Mutating a nanobody against an acyl carrier protein

The target is an acyl carrier protein from Alphaproteobacteria, with this sequence: METVDQEVRSRISAALQEIVGRPVAVADETDIVNDLGLDSLAIMNFVMALEDEYDISMPLDRMAEVQTVGDLVRTIEELRGDSRK

The starting nanobody, numbered sequentially along the chain, is: DVQLVESGGGLVQAGGSLGLSCAASGTTSIALIMGWYRQAPGKQREMVATSLLGFPIQYADSAKGRFTISRDNAKNTVYLQMNSLKPEDTAVYYCNYLAEDSSGRKKVYWGQGTQVTVSS

The two are predicted to dock like this:
């Protein structure tokens, strides 16, 4: 059981539903920009909320690699691991 | 602290062109977002064009084919070239900027706006 992945995934889903303003189906393959219709500012406000929640800082080159929710989950887990070392 | 300095607004006749610029100071970091929004009297602020590093440039439908956003990362400066201007483009144009604040956290900044007026 990967409880850390499920916790991060649940927080991402809740944050996206709050921004979109209605229930949305969120899966690992969900494209954050194209599938959810968020403009760049909305996306970055979402990222900033996650940075605050997990006490991480997401570097620009890592952000450029994030396209889907699954990418985002993996990136958060890696940054949490790096910051603790 | 980050400060934004907008320039290039003014009065122009319909069909004309106008170039806006916005320079960010108070940071050495490359901005993740540089963008332009506008607000006409009695309307909500709307996106015109945004540049998020690593992502395709976004334009509002009303701007496509007429406006071009560009950025100079070395100068932390964003530009908006506006061609074929129409009276309905009349608005206060705001630049926005997302960069790290002094504590290393990302923060959104807005300029004070520059008036663009297009006469018929």
């Amino acid at each position: 059981m990967e409880t850390v992945d499920q916790e991060v995934r649940s927080r991402i889903s809740a944050a996206l539903q709050e921004i979109v303003g209605r229930p949305v189906a969120v899966a690992d393959e969900t494209d954050i920009v194209n599938d959810l219709g968020l403009d760049s500012l909305a996306i970055m406000n979402f990222v900033m909320a996650l940075e605050d929640e997990y006490d991480i800082s997401m570097p620009l080159d890592r952000m450029a690699e994030v396209q889907t929710v699954g990418d985002l989950v993996r990136t958060i887990e890696e940054l949490r691991g790096d910051s603790r070392k | 602290d980050v400060q934004l300095v907008e320039s290039g607004g003014g009065l122009v006749q319909a069909g004309g062109s106008l170039g806006l610029s916005c320079a960010a100071s108070g940071t050495t970091s490359i901005a993740l977002i540089m963008g332009w929004y506008r607000q006409a009297p009695g309307k909500q602020r709307e996106m015109v064009a945004t540049s998020l590093l690593g992502f395709p440039i976004q334009y509002a439908d009303s701007a496509k084919g007429r406006f071009t956003i560009s950025r100079d990362n070395a100068k932390n400066t964003v530009y908006l070239q506006m061609n074929s201007l129409k009276p309905e483009d009349t608005a206060v144009y705001y630049c926005n900027y997302l960069a790290e604040d002094s504590s290393g956290r990302k923060k959104v900044y807005w300029g004070q706006g520059t008036q663009v007026t297009v006469s018929s």

Every structure and binding outcome here is a prediction, with no affinity measurements behind it.

What happens when the binder takes p.Phe55Arg in CDR2 and p.Lys106Asn in CDR3? Phe55 rests on target Val33, while Lys106 lies across target Met44 and Met48, salt-bridges Glu51 and hydrogen-bonds to the Met58 backbone. Predicted affinity rises sharply, making this the running best. In a shifted pose, Arg55 keeps Val33, salt-bridges Asp31 and hydrogen-bonds to the Gln67 backbone. Asn106 meets Val47 and bonds to Glu51 through both side chain and backbone. These polar contacts plausibly suit the acidic surface, though neither mutation can take sole credit.

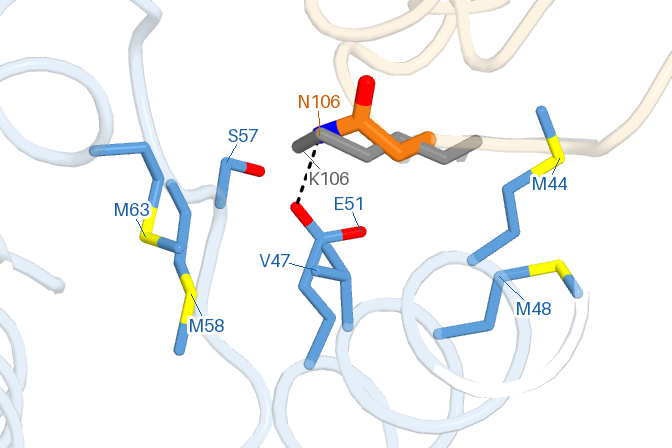
The p.Lys106Asn site with target Met44, Glu51 and Met58, showing the old side chain in gray, the new in orange and target residues in blue. Here and below, any dashes link polar atoms that lie close in one sampled model; a bond that most other predictions lack is treated as absent in the text.

How do p.Arg55Leu and, in CDR3, p.Leu98His compare? Arg55 holds target Asp31, and Leu98 sits against the target's helical Met44 and Val47. Computed binding goes down steeply, leaving no trustworthy pose. Leucine cannot form the salt bridge, and histidine probably suits a greasy patch poorly.

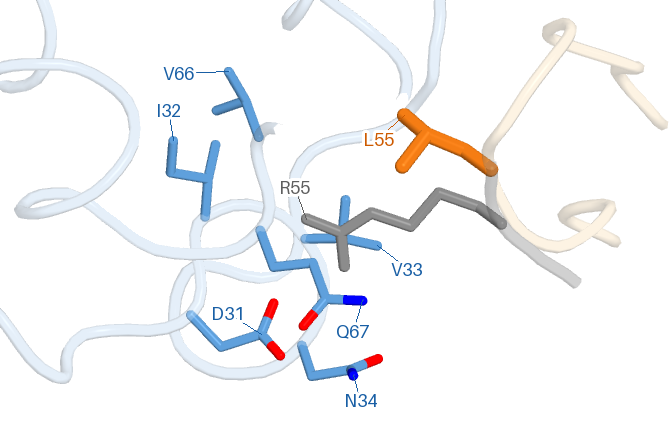
The p.Arg55Leu site with target Asp31, Val33 and Gln67.

What about p.Leu98Gln with p.Asn106Arg? Both original residues touch target Val47, and Asn106 also bonds to Glu51. The pair is predicted to weaken binding greatly, and the binder's placement becomes uncertain. Glutamine may be too polar for the hydrophobic patch, and arginine too long for asparagine's place.

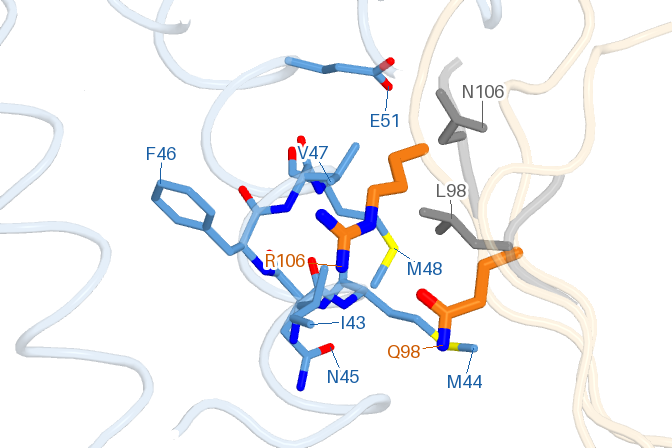
The p.Asn106Arg and p.Leu98Gln variant laid onto the earlier pose, with target Met44, Val47 and Glu51.

Where do p.Arg55Gln and p.Leu98Arg lead? They replace the partner of target Asp31 and the leucine on target Met44 and Val47. Predicted affinity plunges, with no reliable complex to inspect. The positive charge leaves an acidic neighbor for a nonpolar site, so both changes could be costly.

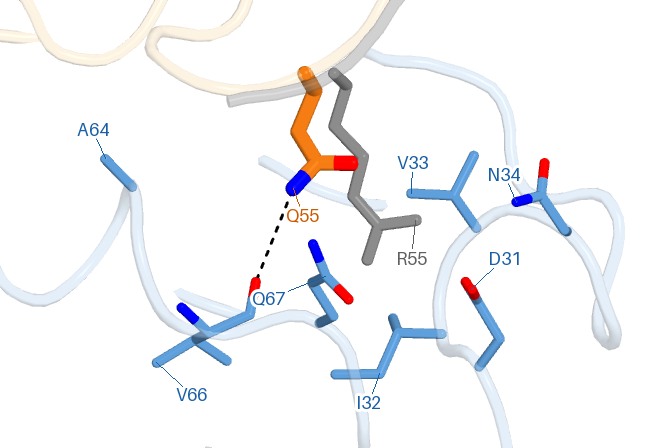
The p.Arg55Gln site with target Asp31, Val33 and Gln67.

What do smaller residues do, with p.Leu32Gly in CDR1 and p.Leu98Ala? Leu32 covers target Leu60 and Met63, and Leu98 covers Met44 and Val47. Computed binding goes down. Gly32 only grazes Leu60, and Ala98 keeps Met44 but loses Val47. Lost hydrophobic contact probably outweighs new bonds elsewhere, such as one from binder Arg105 to target Ser57.

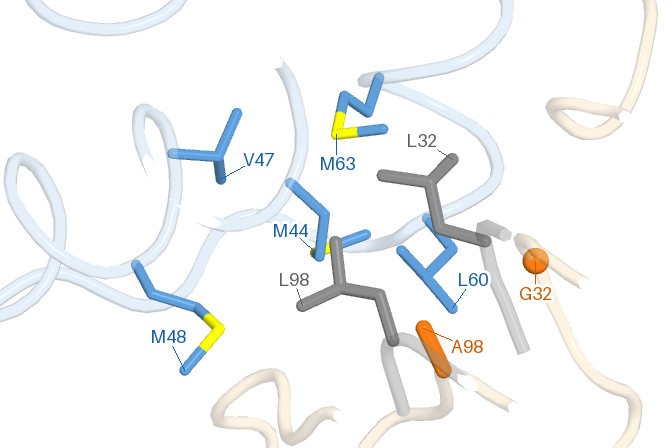
The p.Leu98Ala and p.Leu32Gly sites with target Met44, Val47, Leu60 and Met63.

How does the binder respond to p.Ala31Phe in CDR1 and p.Asn106Leu? Ala31 brushes target Leu60, while Asn106 grips Glu51. This round is predicted to weaken binding. Phe31 gains no real contact. Leu106 reaches Leu60 and keeps the backbone bond to Glu51, but loses the side-chain bond, a possible cost. Binder Gly104 also loses its bond to target Ser57.

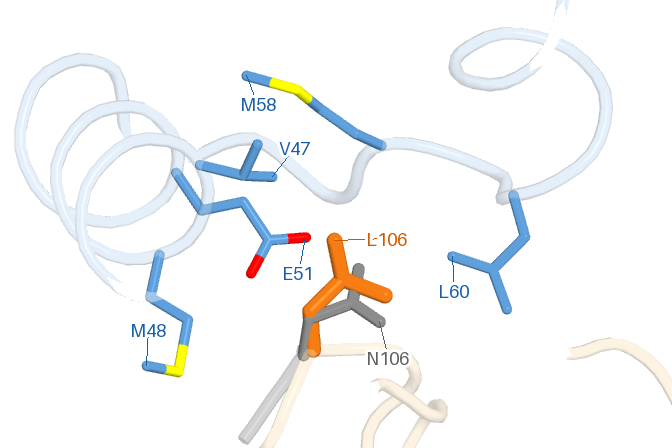
The p.Asn106Leu site with target Val47, Glu51 and Leu60.

Do larger rings matter, with p.Leu32Phe and the CDR3 mutation p.Tyr97Trp? Leu32 lies against target Leu60 and Met63, and Tyr97 hardly reaches Met44. Predicted affinity is about unchanged, so the running best stays. Phe32 keeps the same partners and Trp97 remains peripheral, suggesting that position 32 accepts either large hydrophobic residue.

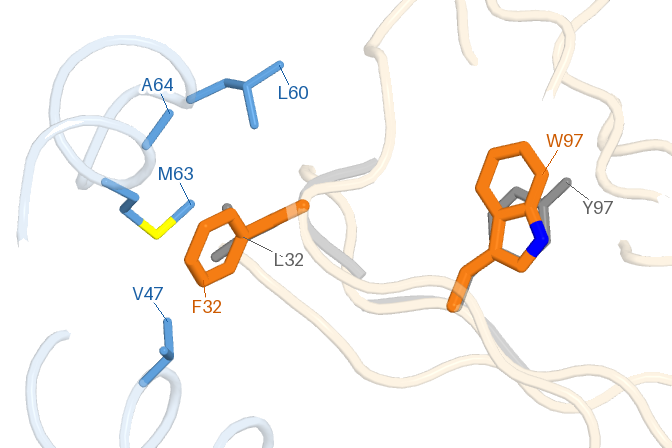
The p.Leu32Phe and p.Tyr97Trp sites with target Val47, Leu60 and Met63.

What follows from p.Ile33Arg in CDR1 and p.Glu100Asp in CDR3? Ile33 nestles against target Ile43 and Met44, while Glu100 skims Met58 and Pro59. Computed binding drops a long way, and the pose is unresolved. A long, charged side chain on that hydrophobic helix face is the likelier problem.

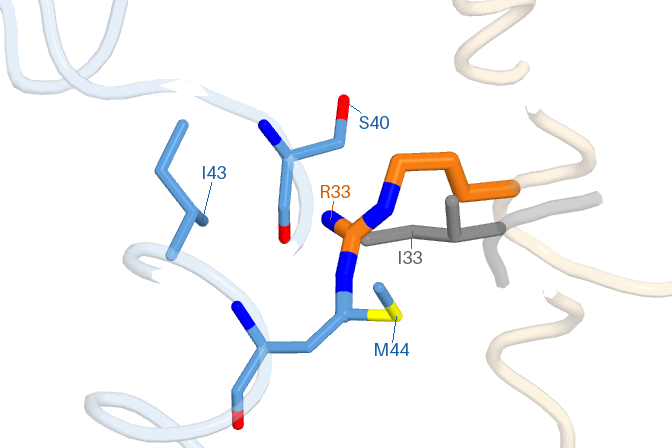
The p.Ile33Arg site with target Ser40, Ile43 and Met44.

How do p.Gly54His in CDR2 and p.Asn106Lys and p.Lys107Trp in CDR3 fare together? Gly54 lightly touches target Ala64 and Gln67, Asn106 bonds to Glu51, and Lys107 brushes Met48 and Asp52. Predicted affinity falls heavily, without a dependable pose. Lysine fits position 106 in the starting design, so crowding by the new rings may contribute.

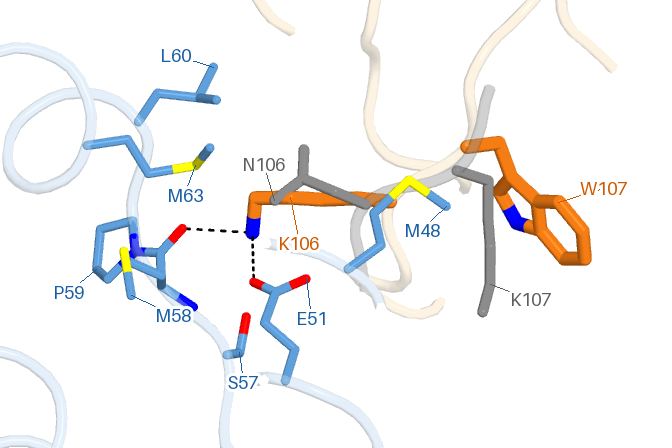
The p.Asn106Lys and p.Lys107Trp sites with target Met48, Glu51 and Met58.

What is the effect of p.Ile33Gly with p.Leu98Asn? The original side chains flank target Met44, with Ile33 also reaching Ile43 and Leu98 reaching Val47. The combination is predicted to weaken binding severely, and no convincing complex emerges. Stripping nonpolar cover from both sides of Met44 is a likely cause.

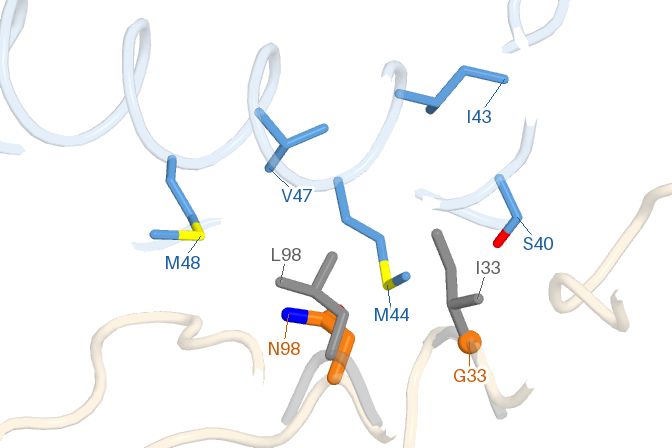
The p.Leu98Asn and p.Ile33Gly sites with target Ile43, Met44 and Val47.

What if leucine takes two positions, through p.Ile33Leu and p.Asn106Leu? Ile33 contacts target Ile43 and Met44, and Asn106 contacts Val47 and Glu51. Computed binding goes far down, and the docking is uncertain. The earlier Leu106 variant retains a clear pose, which hints that position 33 depends on isoleucine's shape as well as its greasiness.

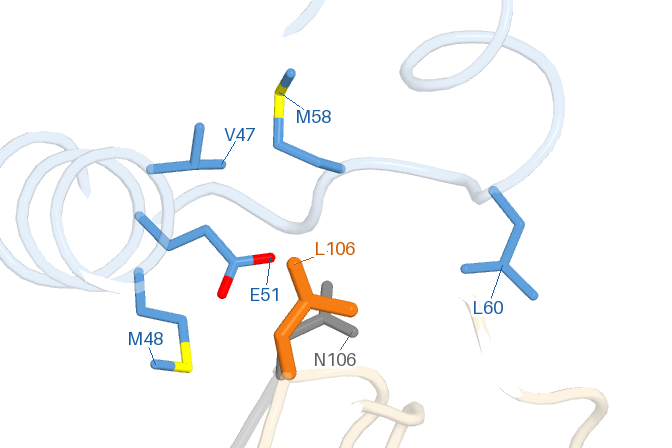
The p.Asn106Leu site with target Glu51, Met58 and Leu60.

And p.Ile33Leu alongside p.Arg55Phe? This changes the residue on target Ile43 and Met44, and returns the partner of target Asp31 to its starting identity. Predicted affinity tumbles, leaving no credible pose. Phenylalanine forfeits the salt bridge, but the starting design docks with it, so suspicion again includes Leu33.

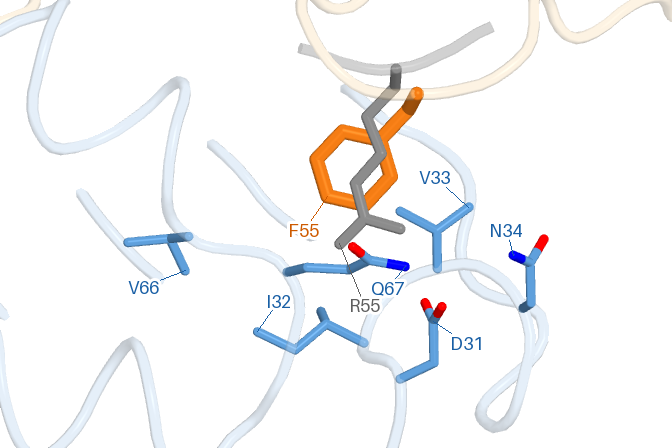
The p.Arg55Phe site with target Asp31, Val33 and Gln67.

What do p.Lys107Ala and p.Val108Phe do in CDR3? Lys107 has only glancing contact with target Met48 and Asp52, while Val108 sits on Met44 and Met48. They are predicted to weaken binding substantially, and the binder cannot be placed reliably. Phenylalanine may crowd the helix, and losing a positive charge near Asp52 could add to the cost.

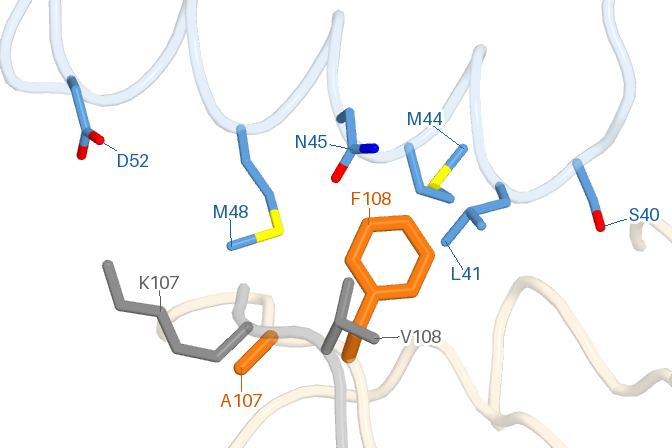
The p.Val108Phe and p.Lys107Ala sites with target Met44, Met48 and Asp52.

How does CDR2 take p.Leu52Ile and p.Leu53Val? Leu52 grazes target Val33 and Ile43, and Leu53 leans on Leu60. Computed binding goes up, and both mutations join the running best. Ile52 stays marginal, but Val53 now meets Met63 and Ala64 as well as Leu60. The shorter side chain may let the loop settle closer, although the two mutations are not tested separately.

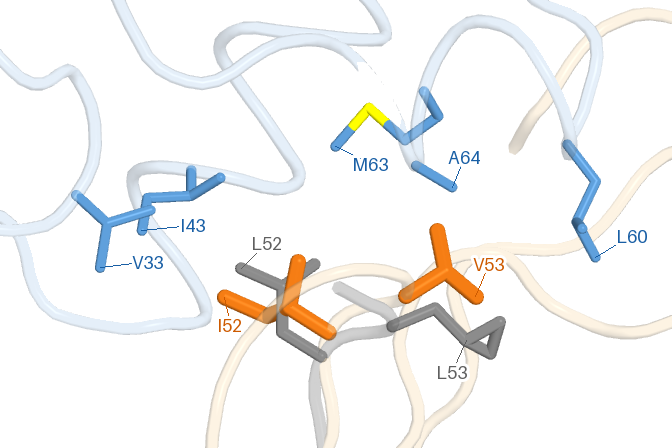
The p.Leu53Val and p.Leu52Ile sites with target Leu60, Met63 and Ala64.

What comes of p.Leu32His, p.Asn106Ala and p.Lys107Asp? Leu32 now touches target Met58, Leu60 and Met63, Asn106 bonds to Glu51, and Lys107 rests on Met48. Predicted affinity falls sharply. His32 leaves its hydrophobic partners for Ala64 and a hydrogen bond to Asp61. Ala106 keeps only the backbone bond, and Asp107 scarcely reaches Met48. Binder Ile30 and Val53 also lose target Leu60, so uncovering that patch probably hurts.

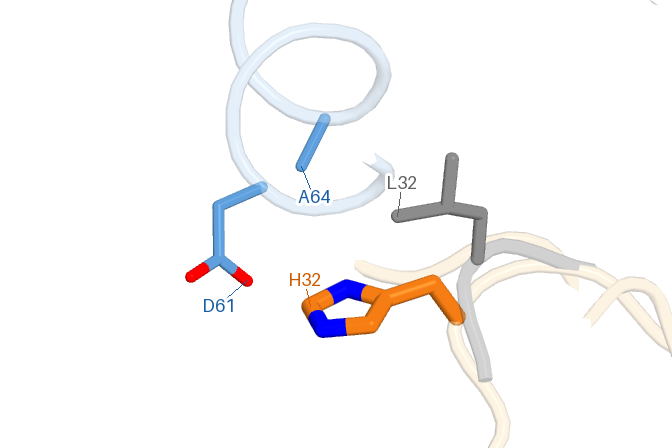
The p.Leu32His site with target Asp61 and Ala64, the old binder laid onto the new pose.

What about p.Gly104Thr and p.Arg105Asn in CDR3? The Gly104 backbone bonds to target Ser57, while Arg105 salt-bridges Asp52 and Asp55 and bonds to the Ile56 backbone. Computed binding goes down drastically, with no settled pose. Asparagine lacks the charge and reach for those aspartates, and threonine may strain a turn suited to glycine.

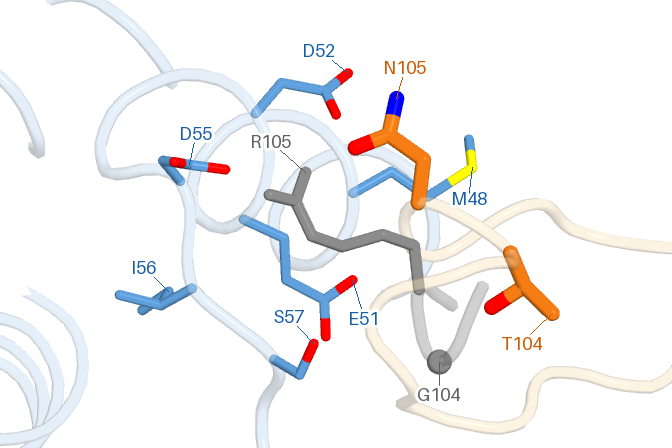
The p.Arg105Asn and p.Gly104Thr variant laid onto the earlier pose, with target Asp52, Asp55 and Ser57.

How does p.Arg105Asn fare with p.Gly104Ser and p.Glu100Leu? Arg105 and Gly104 hold the same target aspartates and Ser57, and Glu100 just brushes Met58. This set is also predicted to weaken binding greatly, with the pose in doubt. Lost salt bridges could explain both rounds, but so could the loss of glycine.

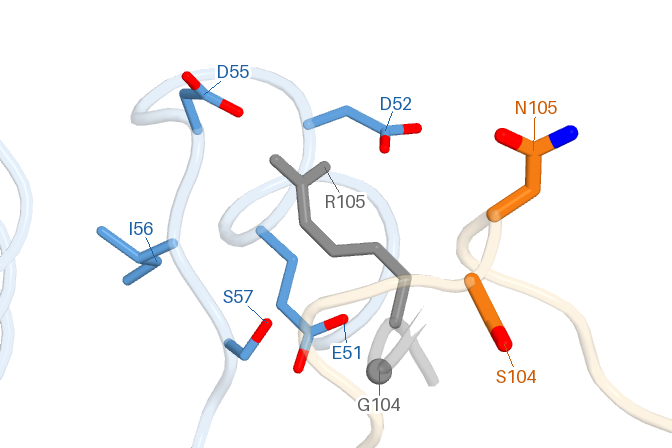
The p.Arg105Asn and p.Gly104Ser variant laid onto the earlier pose, with target Asp52, Asp55 and Ser57.

What happens with p.Thr50Ser and p.Ile57Leu in CDR2, plus p.Glu100Pro? Thr50 hydrogen-bonds to target Ser40, Ile57 has no lasting target contact, and Glu100 skims Met58. Predicted affinity rises, and all three enter the running best. Ser50 only grazes Ser40, while Leu57 and Pro100 make no consistent contact, so their own contacts do not explain the gain. Elsewhere, binder framework residues Tyr37 and Met47 pick up target Leu41 and Asp39, respectively. Proline might stiffen CDR3, or shedding a negative charge might help.

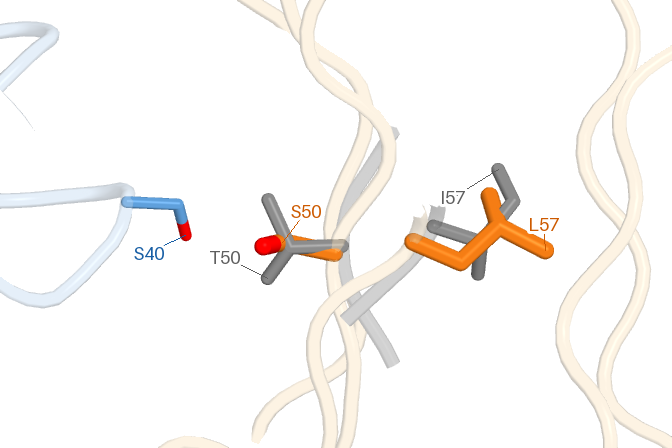
The p.Thr50Ser and p.Ile57Leu sites with target Ser40.

What do p.Gly54Phe and p.Arg55Lys bring? The Gly54 backbone now bonds to target Gln67, and Arg55 salt-bridges Asp31 while touching Val33 and Gln67. Computed binding goes down steeply. Phe54 meets Ala64 and Lys55 bonds to the Val66 backbone, but the Gln67 bond and the salt bridge disappear. Binder Val53 also loses target Met63 and Ala64. The ring may displace the loop, or lysine may be unable to match arginine's geometry.

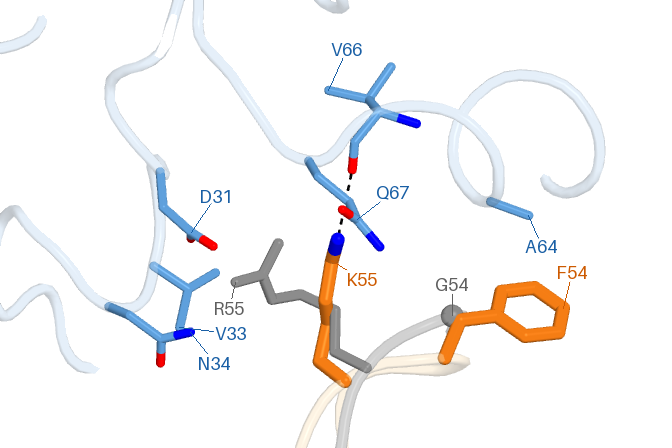
The p.Arg55Lys and p.Gly54Phe sites with target Asp31, Ala64, Val66 and Gln67.

The best design overall carries p.Thr50Ser, p.Leu52Ile, p.Leu53Val, p.Phe55Arg, p.Ile57Leu, p.Glu100Pro and p.Lys106Asn. It has a confidently modelled interface and is predicted to bind far more strongly than the start.

Its sequence is: DVQLVESGGGLVQAGGSLGLSCAASGTTSIALIMGWYRQAPGKQREMVASSIVGRPLQYADSAKGRFTISRDNAKNTVYLQMNSLKPEDTAVYYCNYLAPDSSGRNKVYWGQGTQVTVSS

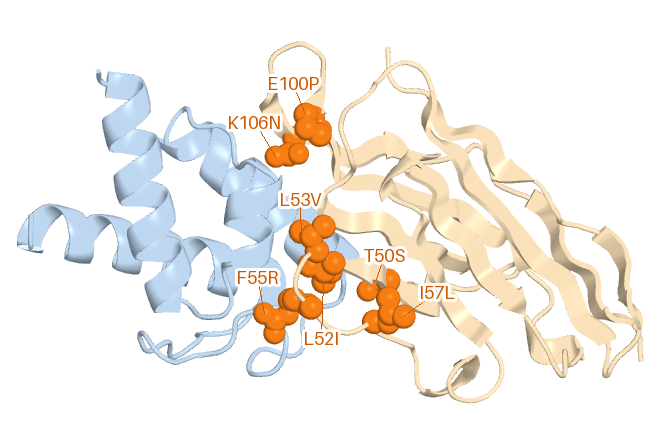
The whole final complex, with the target pale blue, the binder pale orange and side chains that differ from the start as orange spheres.

Against this target, the predictions favor a hydrophobic center with charged and polar contacts around it. Binder Ile33, Leu98 and Val108 surround target Met44 and extend to Ile43, Val47 and Met48. Binder Ile30, Leu32 and Val53 cover the patch around target Leu60, with phenylalanine also tolerated at position 32. Framework Tyr37 and Trp110 cover target Leu41.

At the edges, the favored binder residues are Arg55 for target Asp31, Arg105 for Asp52 and Asp55, and Asn106 for Glu51. Glycines at 54 and 104 offer backbone bonds to target Gln67 and Ser57.

Because the mutations come in groups, individual blame remains an inference. Still, the predictions argue against polar or tiny residues at binder positions 32, 33 and 98, added bulk at 54, 104 and 108, and replacing either arginine. Even look-alike swaps, leucine for Ile33 or lysine for Arg55, appear only in designs predicted to bind much more weakly.